# A nanobody against a Dabb family protein

Our target was a Dabb family protein from Bacillaceae. The site lay across several of its β-strands, together with the neighboring helices and a short loop.

Here is the target's sequence: MVEHLTFINFGNEEIEDKKVDLIDKIKAFNNHIPGVIDAQAGENFKEGFDFGISIRFKDKKSFEEYIPHPKHQEVASLLREMEMSDFTVVDFEF

And here is the nanobody we started from: QVQLQESGGGLVQAGGSLRLSCAASGTTSSIRIMGWYRQAPGKEREFVAAIHYQGLTLYADSVKGRFTISRDNAKNTVYLQMNSLKPEDTAVYYCAVSFDDRFRGGKFDYWGQGTQVTVSS

Co-folded model of the target and the binder:
């Protein structure tokens, strides 16, 4: 399995409606993207990065096919509108 | 070592568009972040835009809404579509790449030679 973790800071505080839409779209990935086992997203309730995304894939192949997938690209476009100021990614196999 | 080749610069009138390209070669490892910086005469090099392998994007405030960064992972190539160009966009544009998944405000390991963009009023 592959766990794909993304942590994001937003530069704009006037994006709350977009955060709800973002969370809903990510949580729906396992219904629309082959090989996604689970997908979760939410605001950080502590200090540090503002927002976290966790996506679990069946294998590395499913993860690579996710990158060009239209439903993933839809989320990437929404994130562009939300004006990210920083990000980091951690990917690991288990 | 990684080699970067920029193309697509030139002279354009204000309000016009240009598309920059940069192809990376000399590596079998996945390039994590590709980006664009620019330097105007007498000014320090400044961040323009960056894109992660997965499509995460960052833009400088001065170019948001006008510039679009994209990449083709299979070709190790990054693009910068520059629309609604202003004289203030005149600079040498540099391609840069990183093998780190963290964005760090312009800490890139490999740089291109630059391509000139000139916007006339």
């Amino acid at each position: 399995m592959v766990e794909h973790l993304t942590f994001i800071n937003f530069g704009n505080e006037e994006i709350e409606d977009k955060k709800v839409d973002l969370i809903d779209k990510i949580k729906a990935f396992n219904n629309h993207i082959p090989g996604v086992i689970d997908a979760q997203a939410g605001e950080n309730f502590k200090e540090g990065f503002d927002f976290g995304i966790s996506i679990r894939f069946k294998d590395k192949k499913s993860f690579e096919e996710y990158i060009p997938h239209p439903k993933h690209q839809e989320v990437a476009s929404l994130l562009r509108e939300m004006e990210m100021s920083d990000f980091t990614v951690v990917d690991f196999e288990f | 070592q990684v080699q970067l080749q920029e193309s697509g610069g030139g002279l354009v009138q204000a309000g016009g568009s240009l598309r920059l390209s940069c192809a990376a070669s000399g590596t079998t490892s996945s390039i994590r972040i590709m980006g664009w910086y620019r330097q105007a005469p007498g000014k320090e090099r400044e961040f323009v835009a960056a894109i992660h392998y997965q499509g995460l994007t960052l833009y400088a405030d001065s170019v948001k809404g006008r510039f679009t960064i994209s990449r083709d992972n299979a070709k190790n190539t990054v693009y910068l579509q520059m629309n609604s160009l202003k004289p203030e966009d005149t600079a040498v544009y540099y391609c840069a790449v990183s093998f780190d998944d963290r964005f760090r405000g312009g800490k890139f390991d490999y740089w291109g030679q630059g391509t000139q963009v000139t916007v006339s009023s």

Nobody measured binding here; every structure and outcome came from a computer prediction. Residues are numbered sequentially along each chain, not by an antibody scheme.

At the outset, the nanobody's CDR2 reached from the target's strands to its helices, while CDR1 and CDR3 met the strand carrying target Phe87. A script chose the mutations, all in the nanobody. Each mutant was built on, and compared with, the best design so far, which I'll call the working design.

## CDR2 at the helices, CDR3 along the strand

Let's begin with Q54L, which made the predicted interaction neither appreciably stronger nor weaker. In CDR2, Gln54 had hydrogen-bonded to target His4. Leucine gave that up to nestle against target Ile67, His72 and Val89, keeping a backbone hydrogen bond to His72. Nonpolar contact seems to have roughly repaid the lost bond, and the working design stayed as it was.

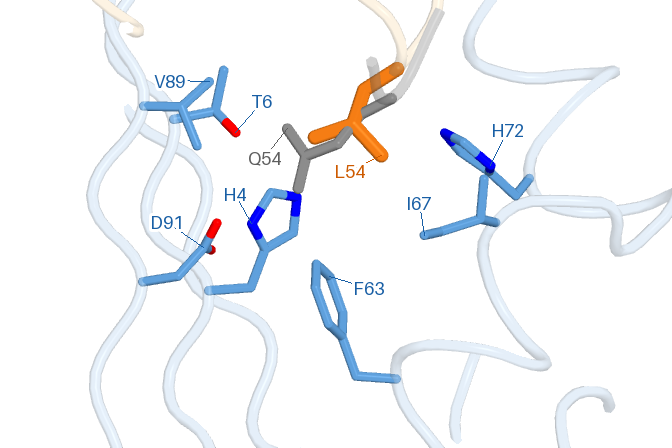
Q54L near target His4, Ile67, His72 and Val89, with the old side chain gray, the new one orange and target residues blue. In every panel, a dashed line is a polar contact in that particular model; the text goes by what most predictions agree on, which may be fewer bonds.

For D101L, the model suggested lower affinity than before. Asp101, in CDR3, had rested against target Val89, close to the like charge of target Asp91. Removing that repulsion might sound helpful, but the mutant could not be placed reliably, so no contacts explain the loss.

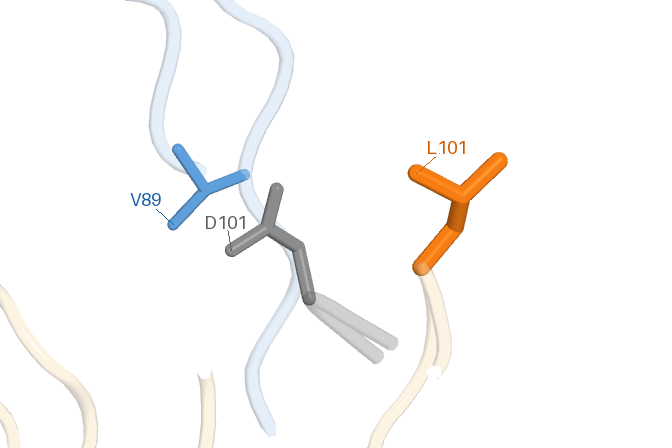
D101L laid onto the earlier design's pose, beside target Val89.

T57E yielded a binder predicted to grip the target more firmly. The CDR2 threonine had only grazed target Arg80 and Met84, whereas glutamate lay against Arg80 and formed a salt bridge with it. Extra reach and a complementary charge probably explain the gain. Binder Leu58 also picked up contact with target Asp86, and Glu57 entered the working design.

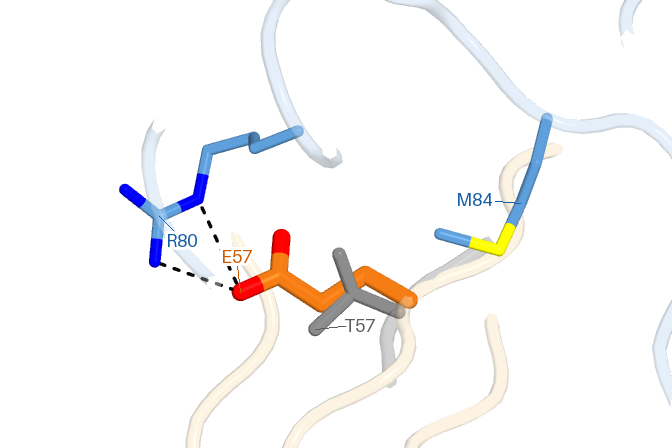
T57E with target Arg80 and Met84.

Against this new working design, D101I ranked far lower for predicted binding. Isoleucine traded aspartate's packing on target Val89 for backbone hydrogen bonds with Thr88 and Val89. Binder Tyr53 gained packing on target Glu64, but binder Ile33 and Leu56 parted from target Phe87 and Thr6, respectively. The local gains may have disturbed the wider fit.

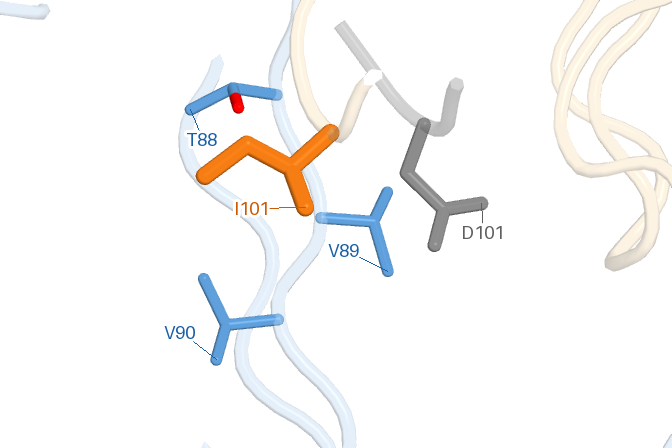
D101I with target Thr88, Val89 and Val90.

## Target Phe87 and its surroundings

For I33M, the computed verdict on binding was unfavorable. Both side chains at this CDR1 position touched target Phe87, but with methionine, binder Phe103 lost its packing on that ring, and binder Leu56 left target Thr6. Perhaps the longer side chain unsettled its neighbors.

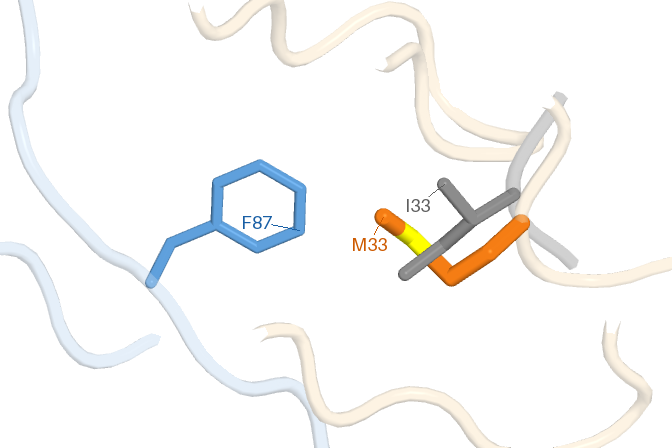
I33M with target Phe87.

With D101F and R102W together, predicted engagement of the target waned sharply. The original CDR3 pair had lain against target Val89 and Thr88. With bulky aromatics in their place, the model found no dependable binding arrangement, and we cannot divide the blame between them.

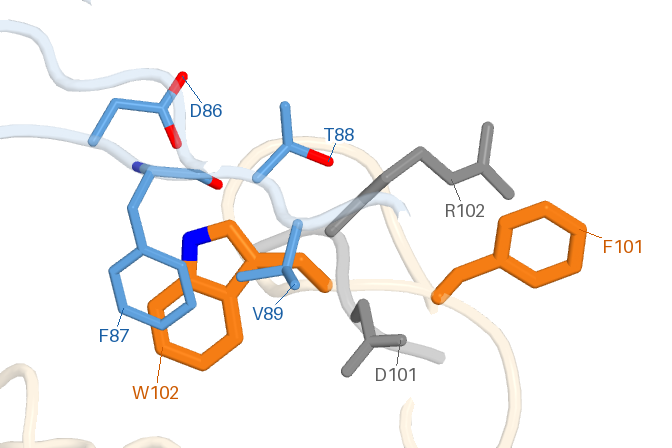
D101F and R102W laid onto the earlier design's pose, along target Asp86 to Val89.

Relative to the working design, Y53W made the predicted interaction weaker. Tyr53, in CDR2, had hydrogen-bonded to target Glu64 while leaning on Ile67. Tryptophan kept the Ile67 contact and added target Phe63, but lost the bond. Here a well-placed hydroxyl was apparently worth more than a larger ring system.

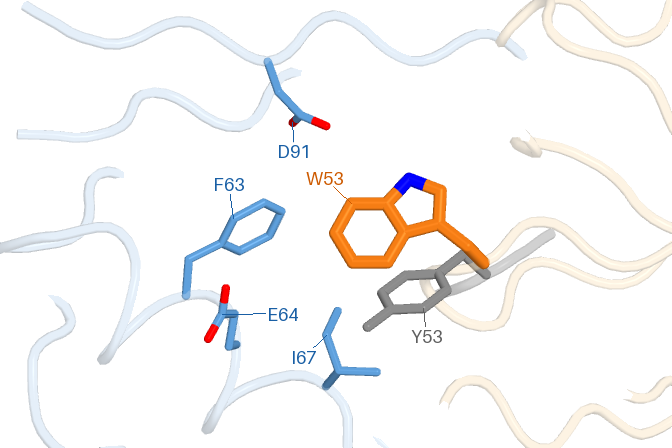
Y53W with target Phe63, Glu64 and Ile67.

The model suggested that L58G with D101A left affinity much lower than before. Leu58, in CDR2, had covered target Met84 through Phe87, and binder Asp101 had touched target Val89. Trimming both presumably removed useful surface, though the resulting complex was too uncertain to interpret.

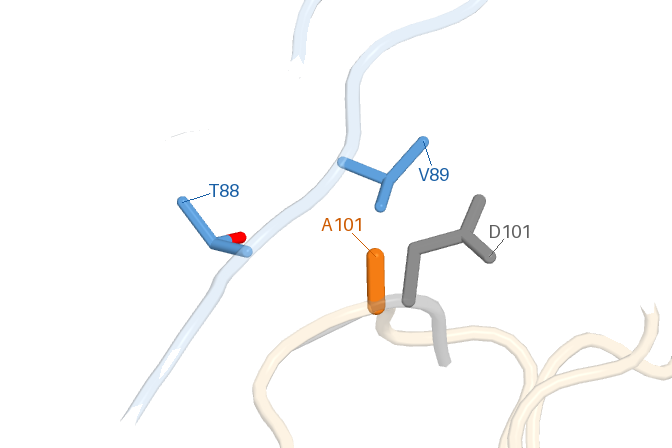
D101A with target Thr88 and Val89.

## Polar contacts and the CDR2 turn

Q54I with R104S gave a binder expected to hold the target more firmly. Isoleucine packed against target His4, replacing glutamine's hydrogen bonds to His4 and Thr6, and kept the backbone bond to target His72. In CDR3, serine exchanged arginine's salt bridge and packing with target Asp86 for a hydrogen bond, again preserving a backbone bond. Neither mutation was tested alone, so the credit belongs to the pair, and both were carried forward.

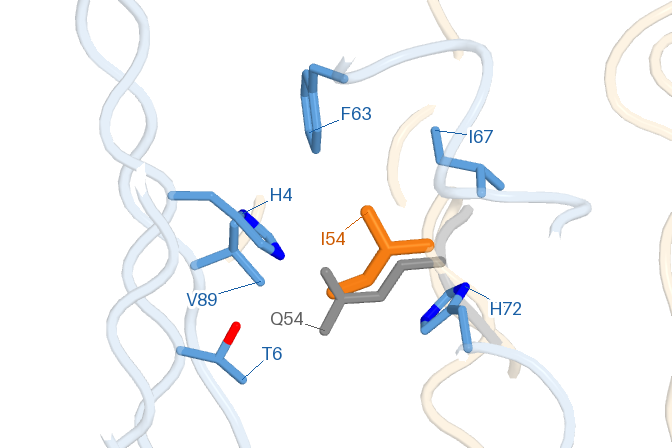
Q54I with target His4, Thr6, Ile67 and His72.

Benchmarked against that working design, the mutant carrying Y53P and E57Q ranked far lower for predicted binding. Proline lost tyrosine's bond to target Glu64 and scarcely reached Ile67, while neutral glutamine gave up the salt bridge to target Arg80. The bridge from binder Arg32 to target Asp91 went too. Any of these losses could have contributed.

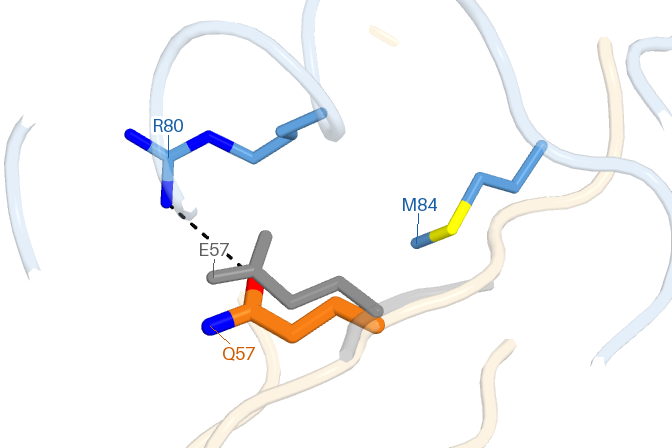
E57Q with target Arg80 and Met84.

For R32H with R102Y, the modelled binding verdict was strongly unfavorable. In CDR1, histidine made no lasting contact where arginine had paired with target Asp91. The new CDR3 tyrosine kept contact with target Thr88, reached Phe49 and hydrogen-bonded to Asp86, but binder Tyr53 lost its bond to target Glu64. The additions apparently could not cover the losses.

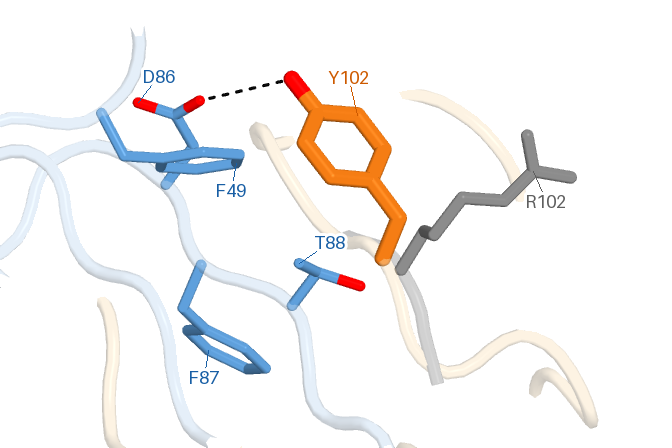
R102Y with target Phe49, Asp86 and Thr88.

With I54K and G55P, predicted engagement fell steeply. Binder Ile54 had sat against target His4, with neighboring Gly55 just brushing target Ala76. The mutant had no trustworthy placement. A charge in partly nonpolar surroundings could have been responsible, as could a rigid proline in the turn.

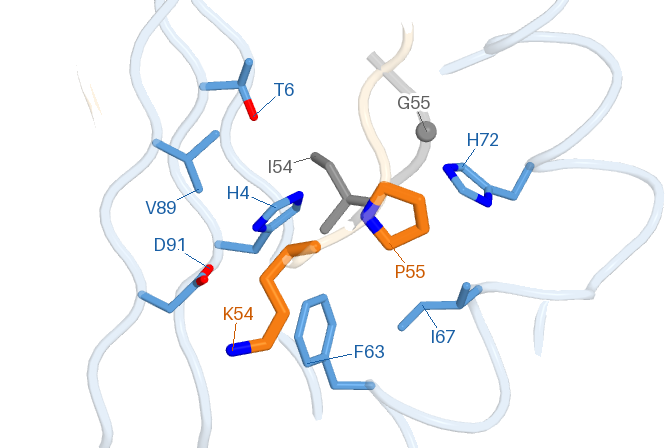
I54K and G55P with target His4, Ile67, His72 and Val89.

G55H made the predicted interaction stronger than the working design's. Like glycine, histidine hardly met the target, only skimming Ile67, His72 and Ala76, so its own contacts explain little. Binder Ile54 did gain packing on target Ile67, which suggests an indirect effect on how the loop sat. His55 joined the working design.

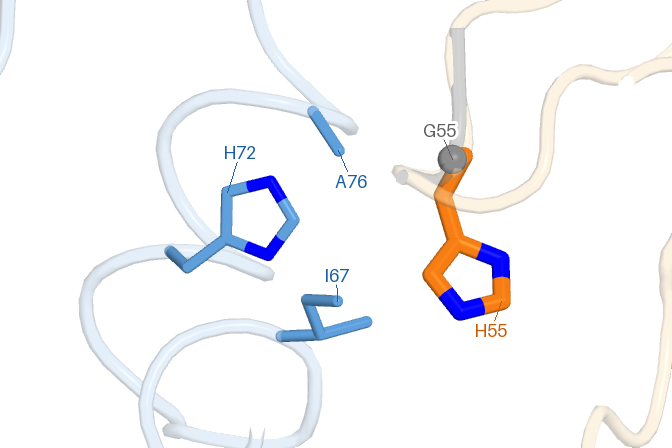
G55H with target Ile67, His72 and Ala76.

## The target stretch from Met84 to Phe87

According to the model, L58T with F103Y left affinity far lower than before. Threonine hydrogen-bonded to the backbone of target Met84 but, of leucine's broad packing, kept only Phe87. In CDR3, tyrosine preserved phenylalanine's packing and backbone pairing with that same residue. Elsewhere, binder Ile33 lost target Phe87, and binder Ser104 lost its backbone bond to target Asp86. Together, the more polar side chains may have loosened this cluster.

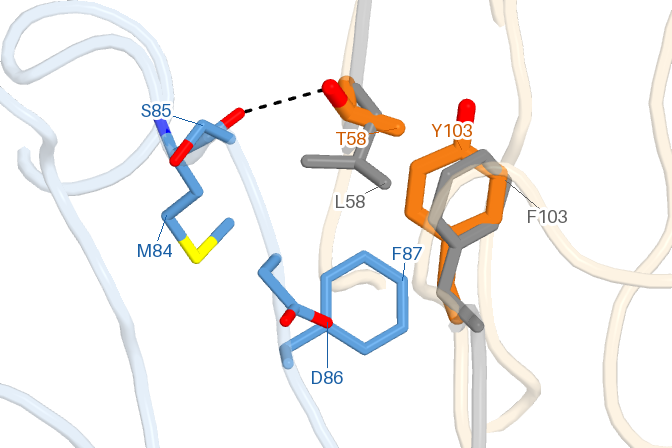
L58T and F103Y with target Met84, Ser85, Asp86 and Phe87.

Y53W with L58Q yielded a binder predicted to grip much less firmly. The original residues had engaged target Glu64, Ile67 and the stretch from Met84 to Phe87, and the model could not settle on a position for the mutant. Y53W had already hurt in an earlier design, but glutamine's share remained unknown.

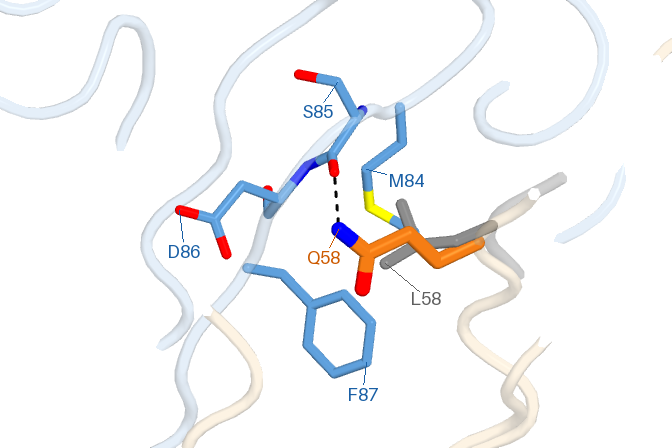
L58Q with target Met84 through Phe87.

Set against the working design, I33Y ranked far lower for computed binding. Tyrosine still touched target Phe87, but binder Phe103 lost its backbone pairing there, and binder Arg102 came off target Thr88. Binder Leu56 also swapped target Thr6 for Ala76. As with methionine, a larger residue seems to have displaced its neighbors.

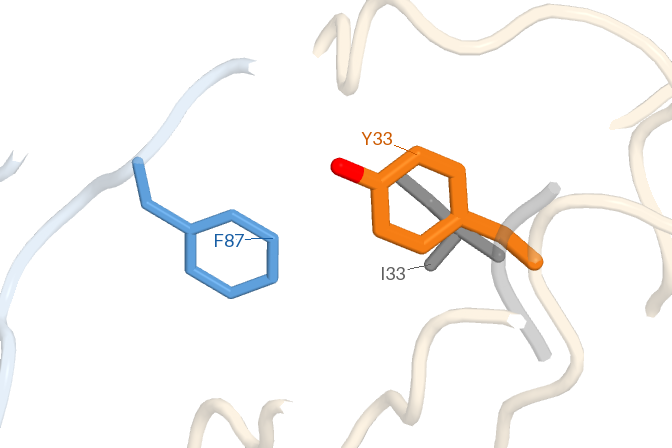
I33Y with target Phe87.

For L58S, the predicted verdict on binding was unfavorable. Serine hydrogen-bonded to the backbone of target Met84 but surrendered all of leucine's packing from Met84 to Phe87. This mutant isolated binder position 58, and it suggested that a polar bond could not replace that broad nonpolar cover.

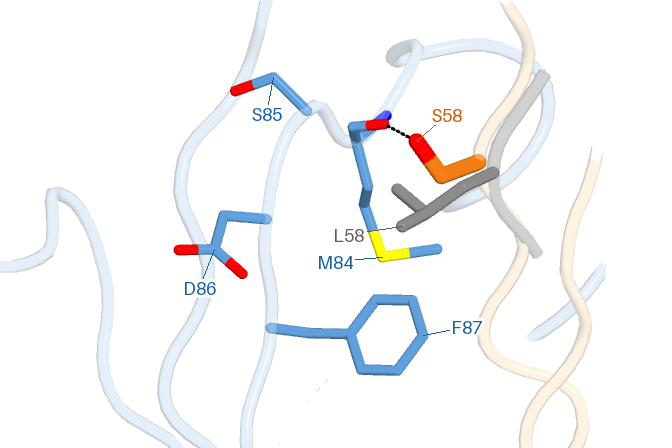
L58S with target Met84 through Phe87.

With F103I, modelled engagement weakened greatly. Phenylalanine had both packed and paired backbones with target Phe87, whereas isoleucine only brushed Asp86 and Phe87. Binder Ile33, Leu56 and Leu58 also lost contact with target Phe87, Thr6 and Met84, respectively. Being hydrophobic was apparently not enough, and the ring's shape probably mattered.

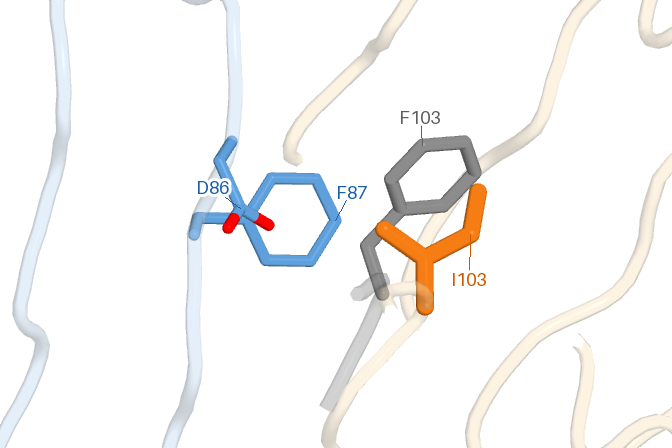
F103I with target Asp86 and Phe87.

Y53I with L58P made the predicted interaction much weaker. Isoleucine lost the bond to target Glu64 and hardly reached Ile67. Proline kept contact with target Met84 and Phe87 but not Ser85 or Asp86, and binder Ser104 lost its hydrogen bonding to Asp86. Binder Tyr59 and Lys64 gained packing on target Arg80 and Glu83, respectively, while binder Asp61 approached the like charge of Glu83. The pair may have shifted how the nanobody sat.

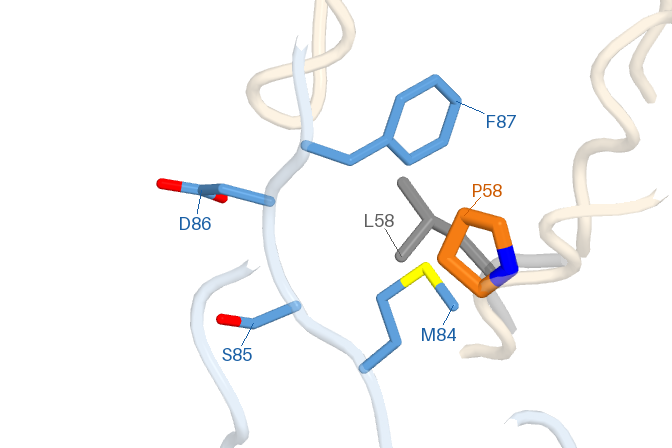
L58P with target Met84 through Phe87.

## The whole interface

The best design overall carried Q54I, G55H, T57E and R104S. Its interface was modelled with confidence, and it ranked far above the start for predicted binding.

Here is its sequence: QVQLQESGGGLVQAGGSLRLSCAASGTTSSIRIMGWYRQAPGKEREFVAAIHYIHLELYADSVKGRFTISRDNAKNTVYLQMNSLKPEDTAVYYCAVSFDDRFSGGKFDYWGQGTQVTVSS

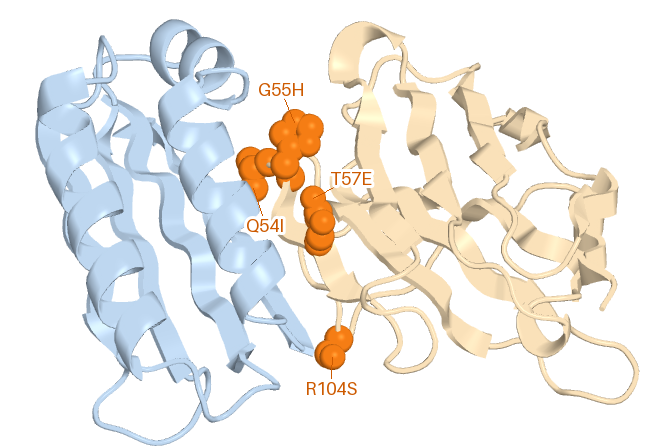
The final complex, with the target pale blue, the binder pale orange and the side chains that differ from the start as orange spheres.

So what did this target want from a binder? The predictions favored a closely fitted nonpolar cluster around target Phe87, built from binder Ile33, Leu56, Leu58 and Phe103, with His52 alongside. Isoleucine beat larger residues at 33, leucine beat serine at 58, and phenylalanine beat isoleucine at 103.

Toward the helices, they favored binder Tyr53, whose hydroxyl could reach target Glu64, and an acidic residue at binder position 57 facing target Arg80. Binder His55 helped, perhaps indirectly. Nonpolar Ile54 and small, polar Ser104 helped as a pair, meeting target His4 and Asp86. The best design also kept salt bridges from binder Arg32 and Lys64 to target Asp91 and Glu83, though neither was tested alone.

The predictions argued against hydrophobic replacements for binder Asp101, despite the like charge nearby, and every combination that put proline into CDR2 fared badly. Above all, they discouraged gaining a local contact at the cost of the packing and backbone pairing around target Phe87.